Designing a nanobody against a RimM N-terminal domain-containing protein

A phenylalanine sits in a loop of our target, a RimM N-terminal domain-containing protein, directly after a helical threonine. Its large, nonpolar ring belongs to a site that mixes hydrophobic and charged side chains.

The target sequence: MTNQNYFIVGKLGKPHSLKGFQYINIEYFFRNFDLKEITLQIEGVNFVVEEFKKHLKNRNLIKFKSYDTIESISNLRNMDVTINRDFINTFINENKLPWPGFFIGQELKDNDYKFLSYEVLNNIYFLKISGVEMSVPYNSNFFIYENDNLTLLDSSLTI

The starting nanobody: QVQLQESGGGLVQPGGSLRLSCSASGSTIIGYNLGWYRQALGKQRELVANIYVGGVTEYIDSVKGRFTISRDNAKNMVYLQMNSLKPEDTAVYFCNARNPLRLRGRKLLEYWGQGTQVTVSS

The two are predicted to dock like this:
């Protein structure tokens, strides 16, 4: 059984209250979305988000449905949090682009370019594309997402 | 646009079983949370069961152990297996599909079927 449908989006931190909240370091892309009722997977077990909110110093807190005590979440600390690819079209930003991590580890040949990796600098995503020397800013000037395909706009590279 | 159509309701004796089906058309249900609700005469509509993306299920206490929700994403179907039926389960049952996310400037997308009657009586 492959895990190609699950992608790491963050890591859980320590508990924060008696009511089952804990810190989460999640990919910046997701921080401005309401995650209520989204399913996340931790160690092969699915958890439904009850609440996701900002806390002090731009840190985030998360609480899962039915996990209402410190004891129920104590074993989740430091575990990776993954999301199913089935959510790719649920999380579309203002540039009409999905989280680019859904494409990592796979070879895409829609425009003869291949997605290699991404990095985040100052909360901005930059994609590393085969055949392109510089990392490309992940926005609608350079990319279009349609019909479940991500395309690098060739004309944007001639400047 | 998702259109939902329920089937499988009917008259059954206490202790009996029914299997409700909900067919979705117009769009795939992949990425949607799905549920069954019911409304008894003169009462408010209430949740019965949810099945989330990834297969997590939840049930109200009065149906736990008796009802089972499932989904078949490839067939665009949602099911509710109802066992050990009781007179208090008598209601119109509705299939529901929801996108739980609010993106900036977008409304919650929520779709309902027309309902199917389940009557449990001796």
């Amino acid at each position: 059984m492959t895990n190609q449908n699950y992608f790491i989006v963050g890591k859980l931190g320590k508990p924060h209250s008696l009511k089952g909240f804990q810190y989460i370091n999640i990919e910046y892309f997701f921080r401005n979305f309401d995650l209520k009722e989204i399913t996340l997977q931790i160690e092969g077990v699915n958890f439904v988000v009850e609440e996701f909110k900002k806390h002090l110093k731009n840190r985030n807190l998360i609480k899962f449905k039915s996990y209402d005590t410190i004891e129920s979440i104590s074993n989740l600390r430091n575990m990776d949090v993954t999301i199913n690819r089935d959510f790719i079209n649920t999380f579309i930003n203002e540039n009409k682009l999905p989280w680019p991590g859904f494409f990592i580890g796979q070879e895409l040949k829609d425009n003869d370019y291949k997605f290699l990796s991404y990095e985040v600098l100052n909360n901005i995503y930059f994609l590393k594309i085969s055949g392109v020397e510089m990392s490309v800013p992940y926005n609608s000037n350079f990319f279009i997402y349609e019909n479940d395909n991500l395309t690098l706009l060739d004309s944007s590279l001639t400047i | 646009q998702v259109q939902l159509q329920e089937s499988g309701g009917g008259l059954v004796q206490p202790g009996g079983s029914l299997r409700l089906s909900c067919s979705a058309s117009g769009s795939t249900i992949i990425g949607y949370n799905l549920g069954w609700y019911r409304q008894a005469l003169g009462k408010q509509r209430e949740l019965v069961a949810n099945i989330y993306v990834g297969g997590v299920t939840e049930y109200i206490d009065s149906v736990k152990g008796r009802f089972t929700i499932s989904r078949d994403n490839a067939k665009n179907m949602v099911y509710l297996q109802m066992n050990s039926l009781k007179p208090e389960d008598t209601a119109v049952y509705f299939c529901n599909a929801r996108n739980p996310l609010r993106l900036r400037g977008r409304k919650l997308l929520e779709y309902w079927g027309q309902g199917t009657q389940v009557t449990v009586s001796s």

All structures and binding outcomes here are computed predictions, with no affinity measurements behind them. Residues are numbered sequentially along each chain, not by an antibody scheme. Each round mutates the template, meaning the best nanobody so far.

Round 1 makes two CDR3 mutations, Asn99Trp and Arg104Ser. The starting design has no reliable placement on the target, so neither old residue has known partners. The variant is a poorer predicted binder and is dropped. It too lacks a dependable pose, leaving no contacts to explain the difference.

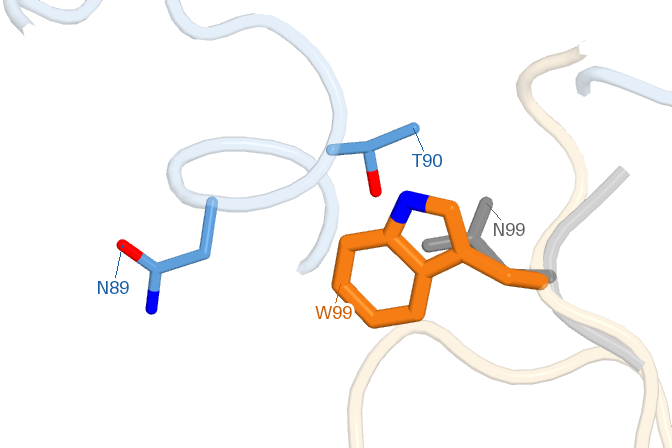
Asn99Trp near target Asn89 and Thr90, with the old side chain gray, the new one orange and target residues blue. The close-ups each come from a single predicted structure, whose polar contacts are dashed; the discussion ignores those that don't recur across predictions.

Round 2 tries Leu101Tyr, at another CDR3 position whose partners are unknown. The result is a far better predicted binder and becomes the template. A defined pose appears, with Tyr101 resting against target Ile38, Thr90 and the loop phenylalanine, Phe91. The broad ring probably spans this largely nonpolar patch better than leucine can.

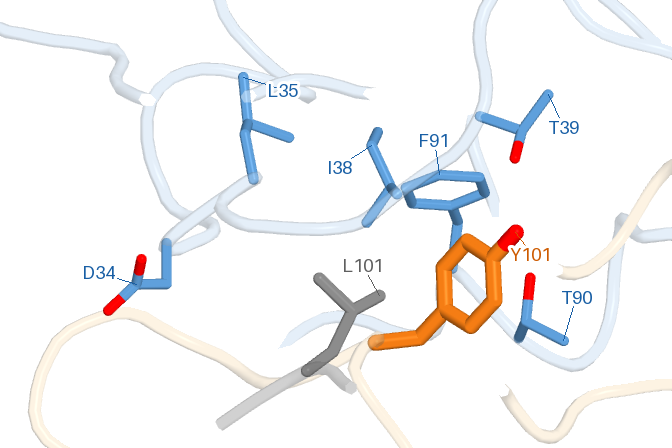
Leu101Tyr with target Ile38, Thr90 and Phe91.

In round 3, Arg104Ile replaces an arginine that hydrogen-bonds to the backbone of target Arg31 and Phe33 and pairs its own backbone with target Asn32. This is a much poorer predicted binder, and it cannot be placed with confidence. Isoleucine's side chain donates no hydrogen bonds, so this part of CDR3 likely loses an anchor.

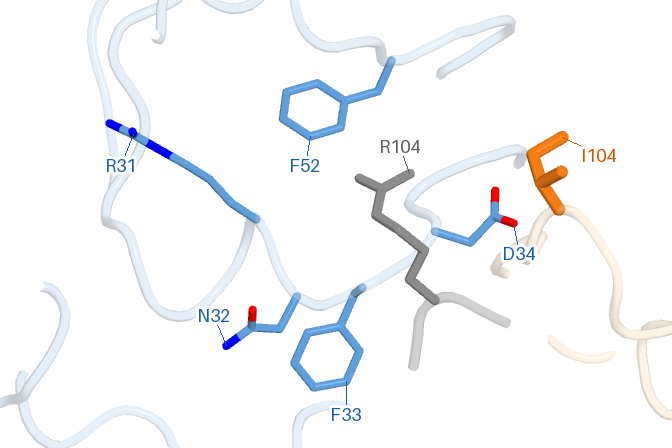
Arg104Ile laid onto the template's pose, beside target Arg31, Asn32 and Phe33.

Round 4 tests Asn99Ile, where the asparagine has no lasting contact with the target. The mutation gives a far poorer predicted binder with an uncertain pose. Contacts do not explain this, though the asparagine may help shape CDR3.

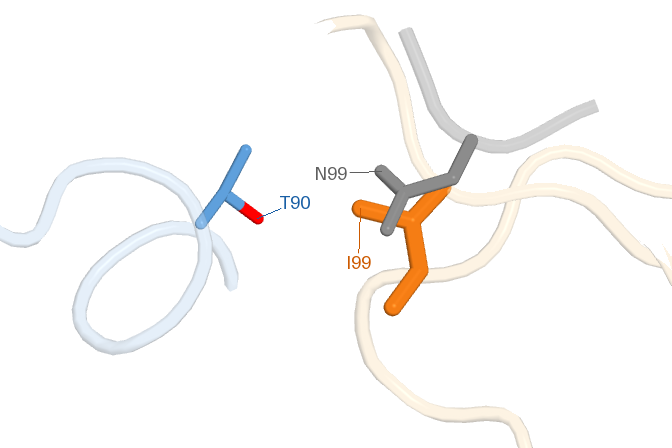
Asn99Ile near target Thr90.

Round 5 combines Tyr52Phe and Leu103Asp. Tyr52, in CDR2, lies against target Glu37, Val48 and Lys65, while Leu103 nestles among target Asn32, Phe33, Asn93 and Glu94. Together they make a much poorer predicted binder. Phe52 keeps the tyrosine's partners, but Asp103 only grazes target Phe33. Binder Arg102 and Arg104 lose their backbone pairing with the target, and binder Ile30 now meets target Asp86. Suspicion falls on the aspartate, which brings negative charge near target Glu94, but neither mutation is tested alone.

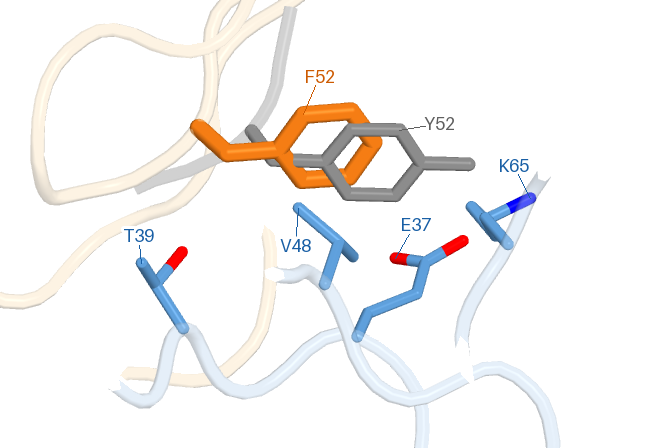
Tyr52Phe with target Glu37, Val48 and Lys65.

Round 6 pairs Tyr101Leu with Arg102Gly. The tyrosine covers target Ile38, Thr90 and Phe91, and the arginine holds target Asp34 through packing, a salt bridge and a backbone hydrogen bond. We get a far poorer predicted binder with no trustworthy pose. Undoing round 2 could be enough, and glycine may add to the cost by removing a charge and loosening the loop.

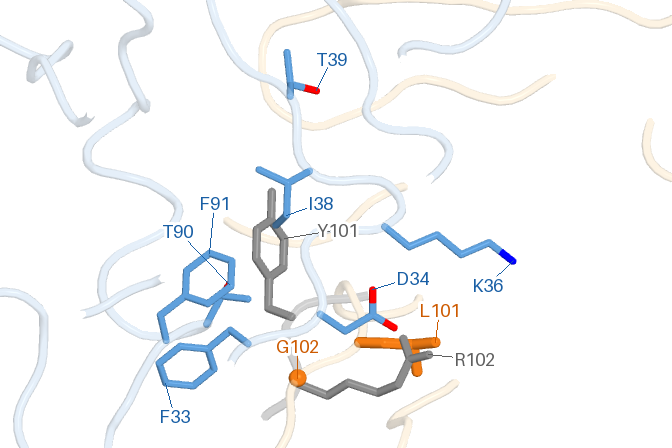
Tyr101Leu and Arg102Gly with target Asp34, Ile38, Thr90 and Phe91.

In round 7, Pro100Gly changes a CDR3 proline that sits against target Glu37 and Ile38. As a predicted binder, the variant is much poorer. Gly100 merely brushes target Asn89 and Thr90, and binder Tyr52 trades its packing against target Lys65 for a hydrogen bond. Proline plausibly supplies both contact surface and the stiffness that positions its neighbor, Tyr101.

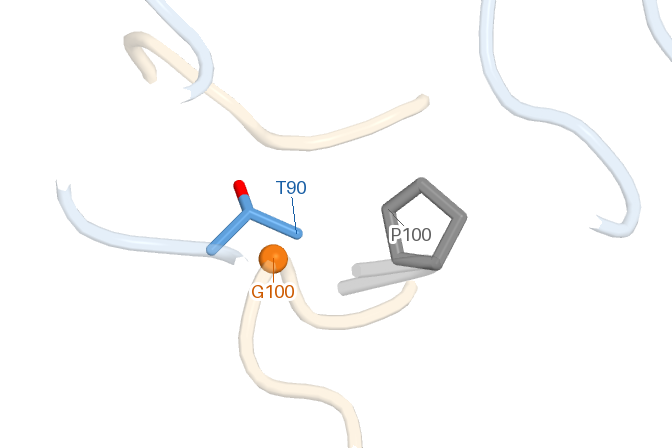
Pro100Gly near target Thr90, with the template laid onto the variant's pose.

Round 8 makes Leu103His, at the leucine lodged among target Asn32, Phe33, Asn93 and Glu94. This single mutation yields a far poorer predicted binder. Histidine finds no steady partner, binder Arg102 loses its backbone bond to target Asp34, and binder Ile30 again reaches target Asp86. The resemblance to round 5 suggests that leucine's nonpolar packing keeps the adjoining backbone aligned with the target.

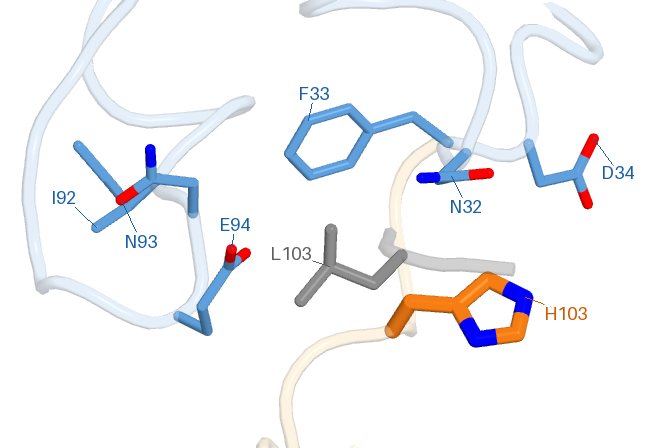
Leu103His with target Asn32, Phe33, Asn93 and Glu94.

Round 9 brings Asn33Asp in CDR1 and Val56Thr in CDR2. The asparagine hydrogen-bonds to the backbone of target Glu37, and the valine touches target Asn46 and Val48. The double mutant is a much poorer predicted binder, without a reliable placement. Aspartate may be repelled by the glutamate, and threonine puts a hydroxyl where a methyl was, but their effects cannot be separated.

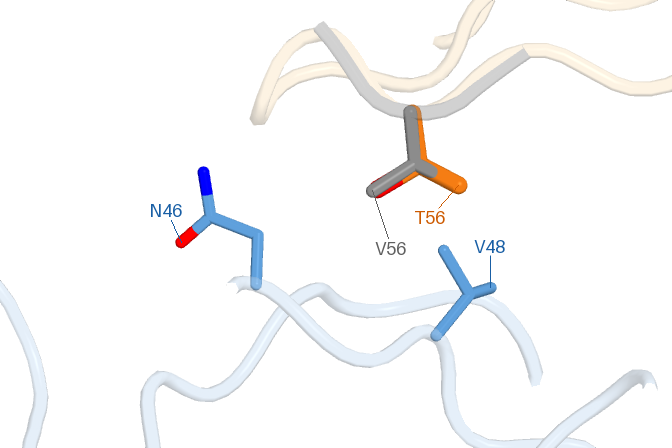
Val56Thr laid onto the template's pose, beside target Asn46 and Val48.

Round 10 joins Tyr101Leu to Leu109Gly. Tyr101 contacts target Ile38, Thr90 and Phe91, whereas Leu109, further along CDR3, has no consistent target partner. A far poorer predicted binder results. Leu101 keeps target Phe91 and picks up target Phe33 but gives up the other two contacts, and Gly109 remains unengaged. New contacts, binder Ile30 against target Asp86 and a salt bridge from binder Arg104 to target Glu94, do not compensate. This fits a preference for the ring at 101, though the glycine may also matter.

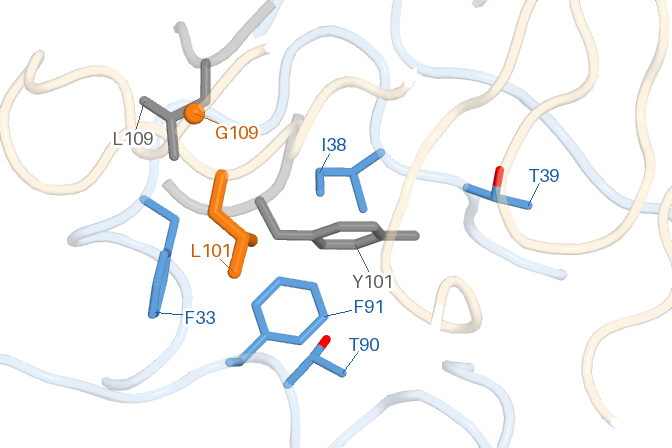
Tyr101Leu and Leu109Gly with target Phe33, Ile38, Thr90 and Phe91.

In round 11, Tyr52Lys exchanges the ring that lies against target Glu37, Val48 and Lys65. The variant is a much poorer predicted binder, and its pose is unresolved. Lysine could in principle pair with the glutamate, but it offers no flat face and may be repelled by the target's own lysine.

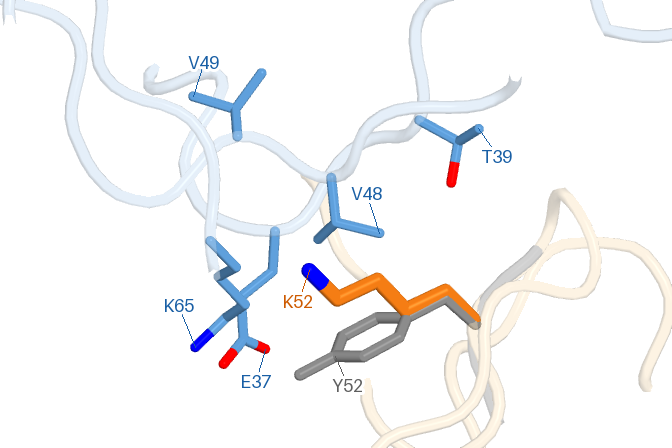
Tyr52Lys laid onto the template's pose, beside target Glu37, Val48 and Lys65.

Round 12 introduces Gly31Phe in CDR1 and Arg106Glu in CDR3, replacing two residues with no stable target contact. This design is a better predicted binder, and both mutations join Tyr101 in the template. Phe31 settles against target Phe87 and Thr90, while Glu106 has no steady partner. The added ring likely extends the hydrophobic cluster around Tyr101, although the charge reversal could contribute too.

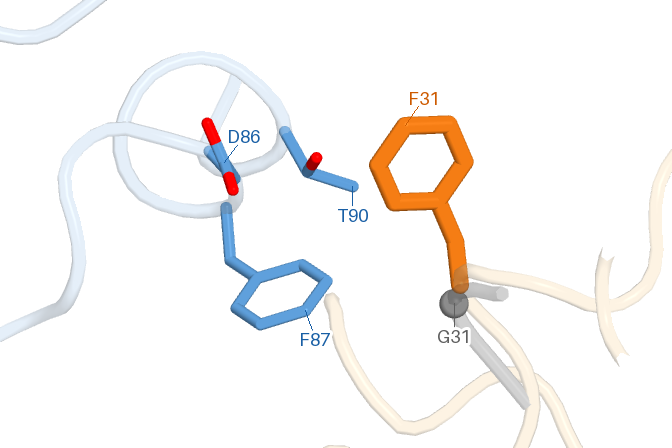
Gly31Phe with target Asp86, Phe87 and Thr90.

Round 13 tries Tyr101Arg with Arg102Ser. In this template, Tyr101 touches target Ile38, Phe87, Thr90 and Phe91, and Arg102 still grips target Asp34. The outcome is a poorer predicted binder. Arg101 retains three of those four partners and hydrogen-bonds to target Thr90, but misses target Ile38. Ser102 keeps the backbone bond to the aspartate without the salt bridge or packing. Arginine's long chain seems to imitate the ring in part, and either position could account for the decline.

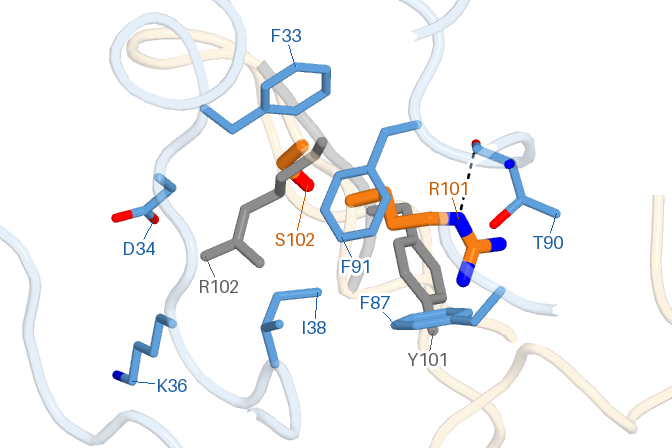
Tyr101Arg and Arg102Ser with target Asp34, Ile38, Phe87, Thr90 and Phe91.

Round 14 makes Tyr52Trp and Glu58Trp in CDR2. The tyrosine meets target Glu37, Val48 and Lys65, and the glutamate forms a salt bridge with that lysine. The pair produces a far poorer predicted binder. Neither tryptophan holds a contact, and binder Phe31 parts from target Thr90. Two bulky rings may not fit here, and the lost charge pair probably adds to the penalty.

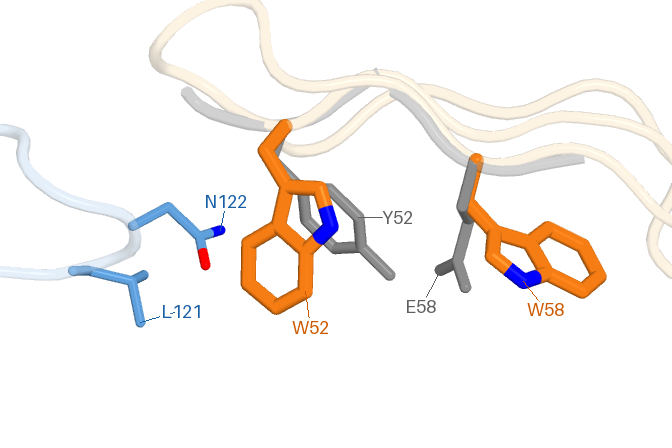
Tyr52Trp and Glu58Trp with target Leu121 and Asn122, the template laid onto the variant's pose.

Round 15 combines Tyr52Gln and Pro100Trp. Both old residues touch target Glu37, with the tyrosine also on target Val48 and Lys65 and the proline on target Ile38. This variant is a much poorer predicted binder and has no convincing pose. Losing the flat ring at 52 and the rigid proline at 100 are both plausible causes, in line with rounds 11 and 7.

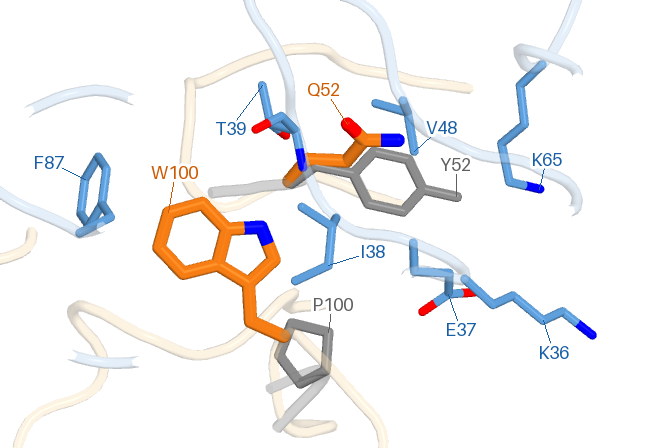
Pro100Trp and Tyr52Gln laid onto the template's pose, beside target Glu37, Ile38, Val48 and Lys65.

The best design is the template from round 12, carrying Gly31Phe, Leu101Tyr and Arg106Glu. It is a far better predicted binder than the start, with a confidently modelled interface.

Its sequence: QVQLQESGGGLVQPGGSLRLSCSASGSTIIFYNLGWYRQALGKQRELVANIYVGGVTEYIDSVKGRFTISRDNAKNMVYLQMNSLKPEDTAVYFCNARNPYRLRGEKLLEYWGQGTQVTVSS

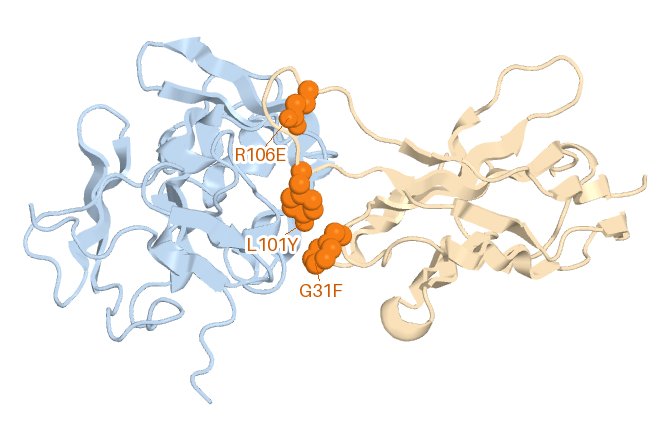
The final complex, target pale blue and binder pale orange, with the side chains changed by Gly31Phe, Leu101Tyr and Arg106Glu as orange spheres.

For this target, the predictions favor an interface built on binder positions 100 to 104. They prefer a rigid proline at 100, a tyrosine at 101 across target Ile38, Phe87, Thr90 and Phe91, and a nonpolar leucine at 103. Arginine suits 104, where it bonds to the target backbone, and probably 102, where it pairs with target Asp34. An aromatic ring at 52 appears to anchor CDR2, and one at 31 likely widens the hydrophobic contact.

Binder Asn33, Val56 and Glu58 supply a hydrogen bond, packing and a salt bridge, respectively, though none is tested alone. Binder Val53, Gly54 and Arg98 also meet the target but are never varied. The predictions argue against polar replacements at 103, glycine at 100, lysine at 52, paired tryptophans in CDR2, and hydrophobic substitutes for Arg104 or Asn99, even though that asparagine makes no steady contact with the target.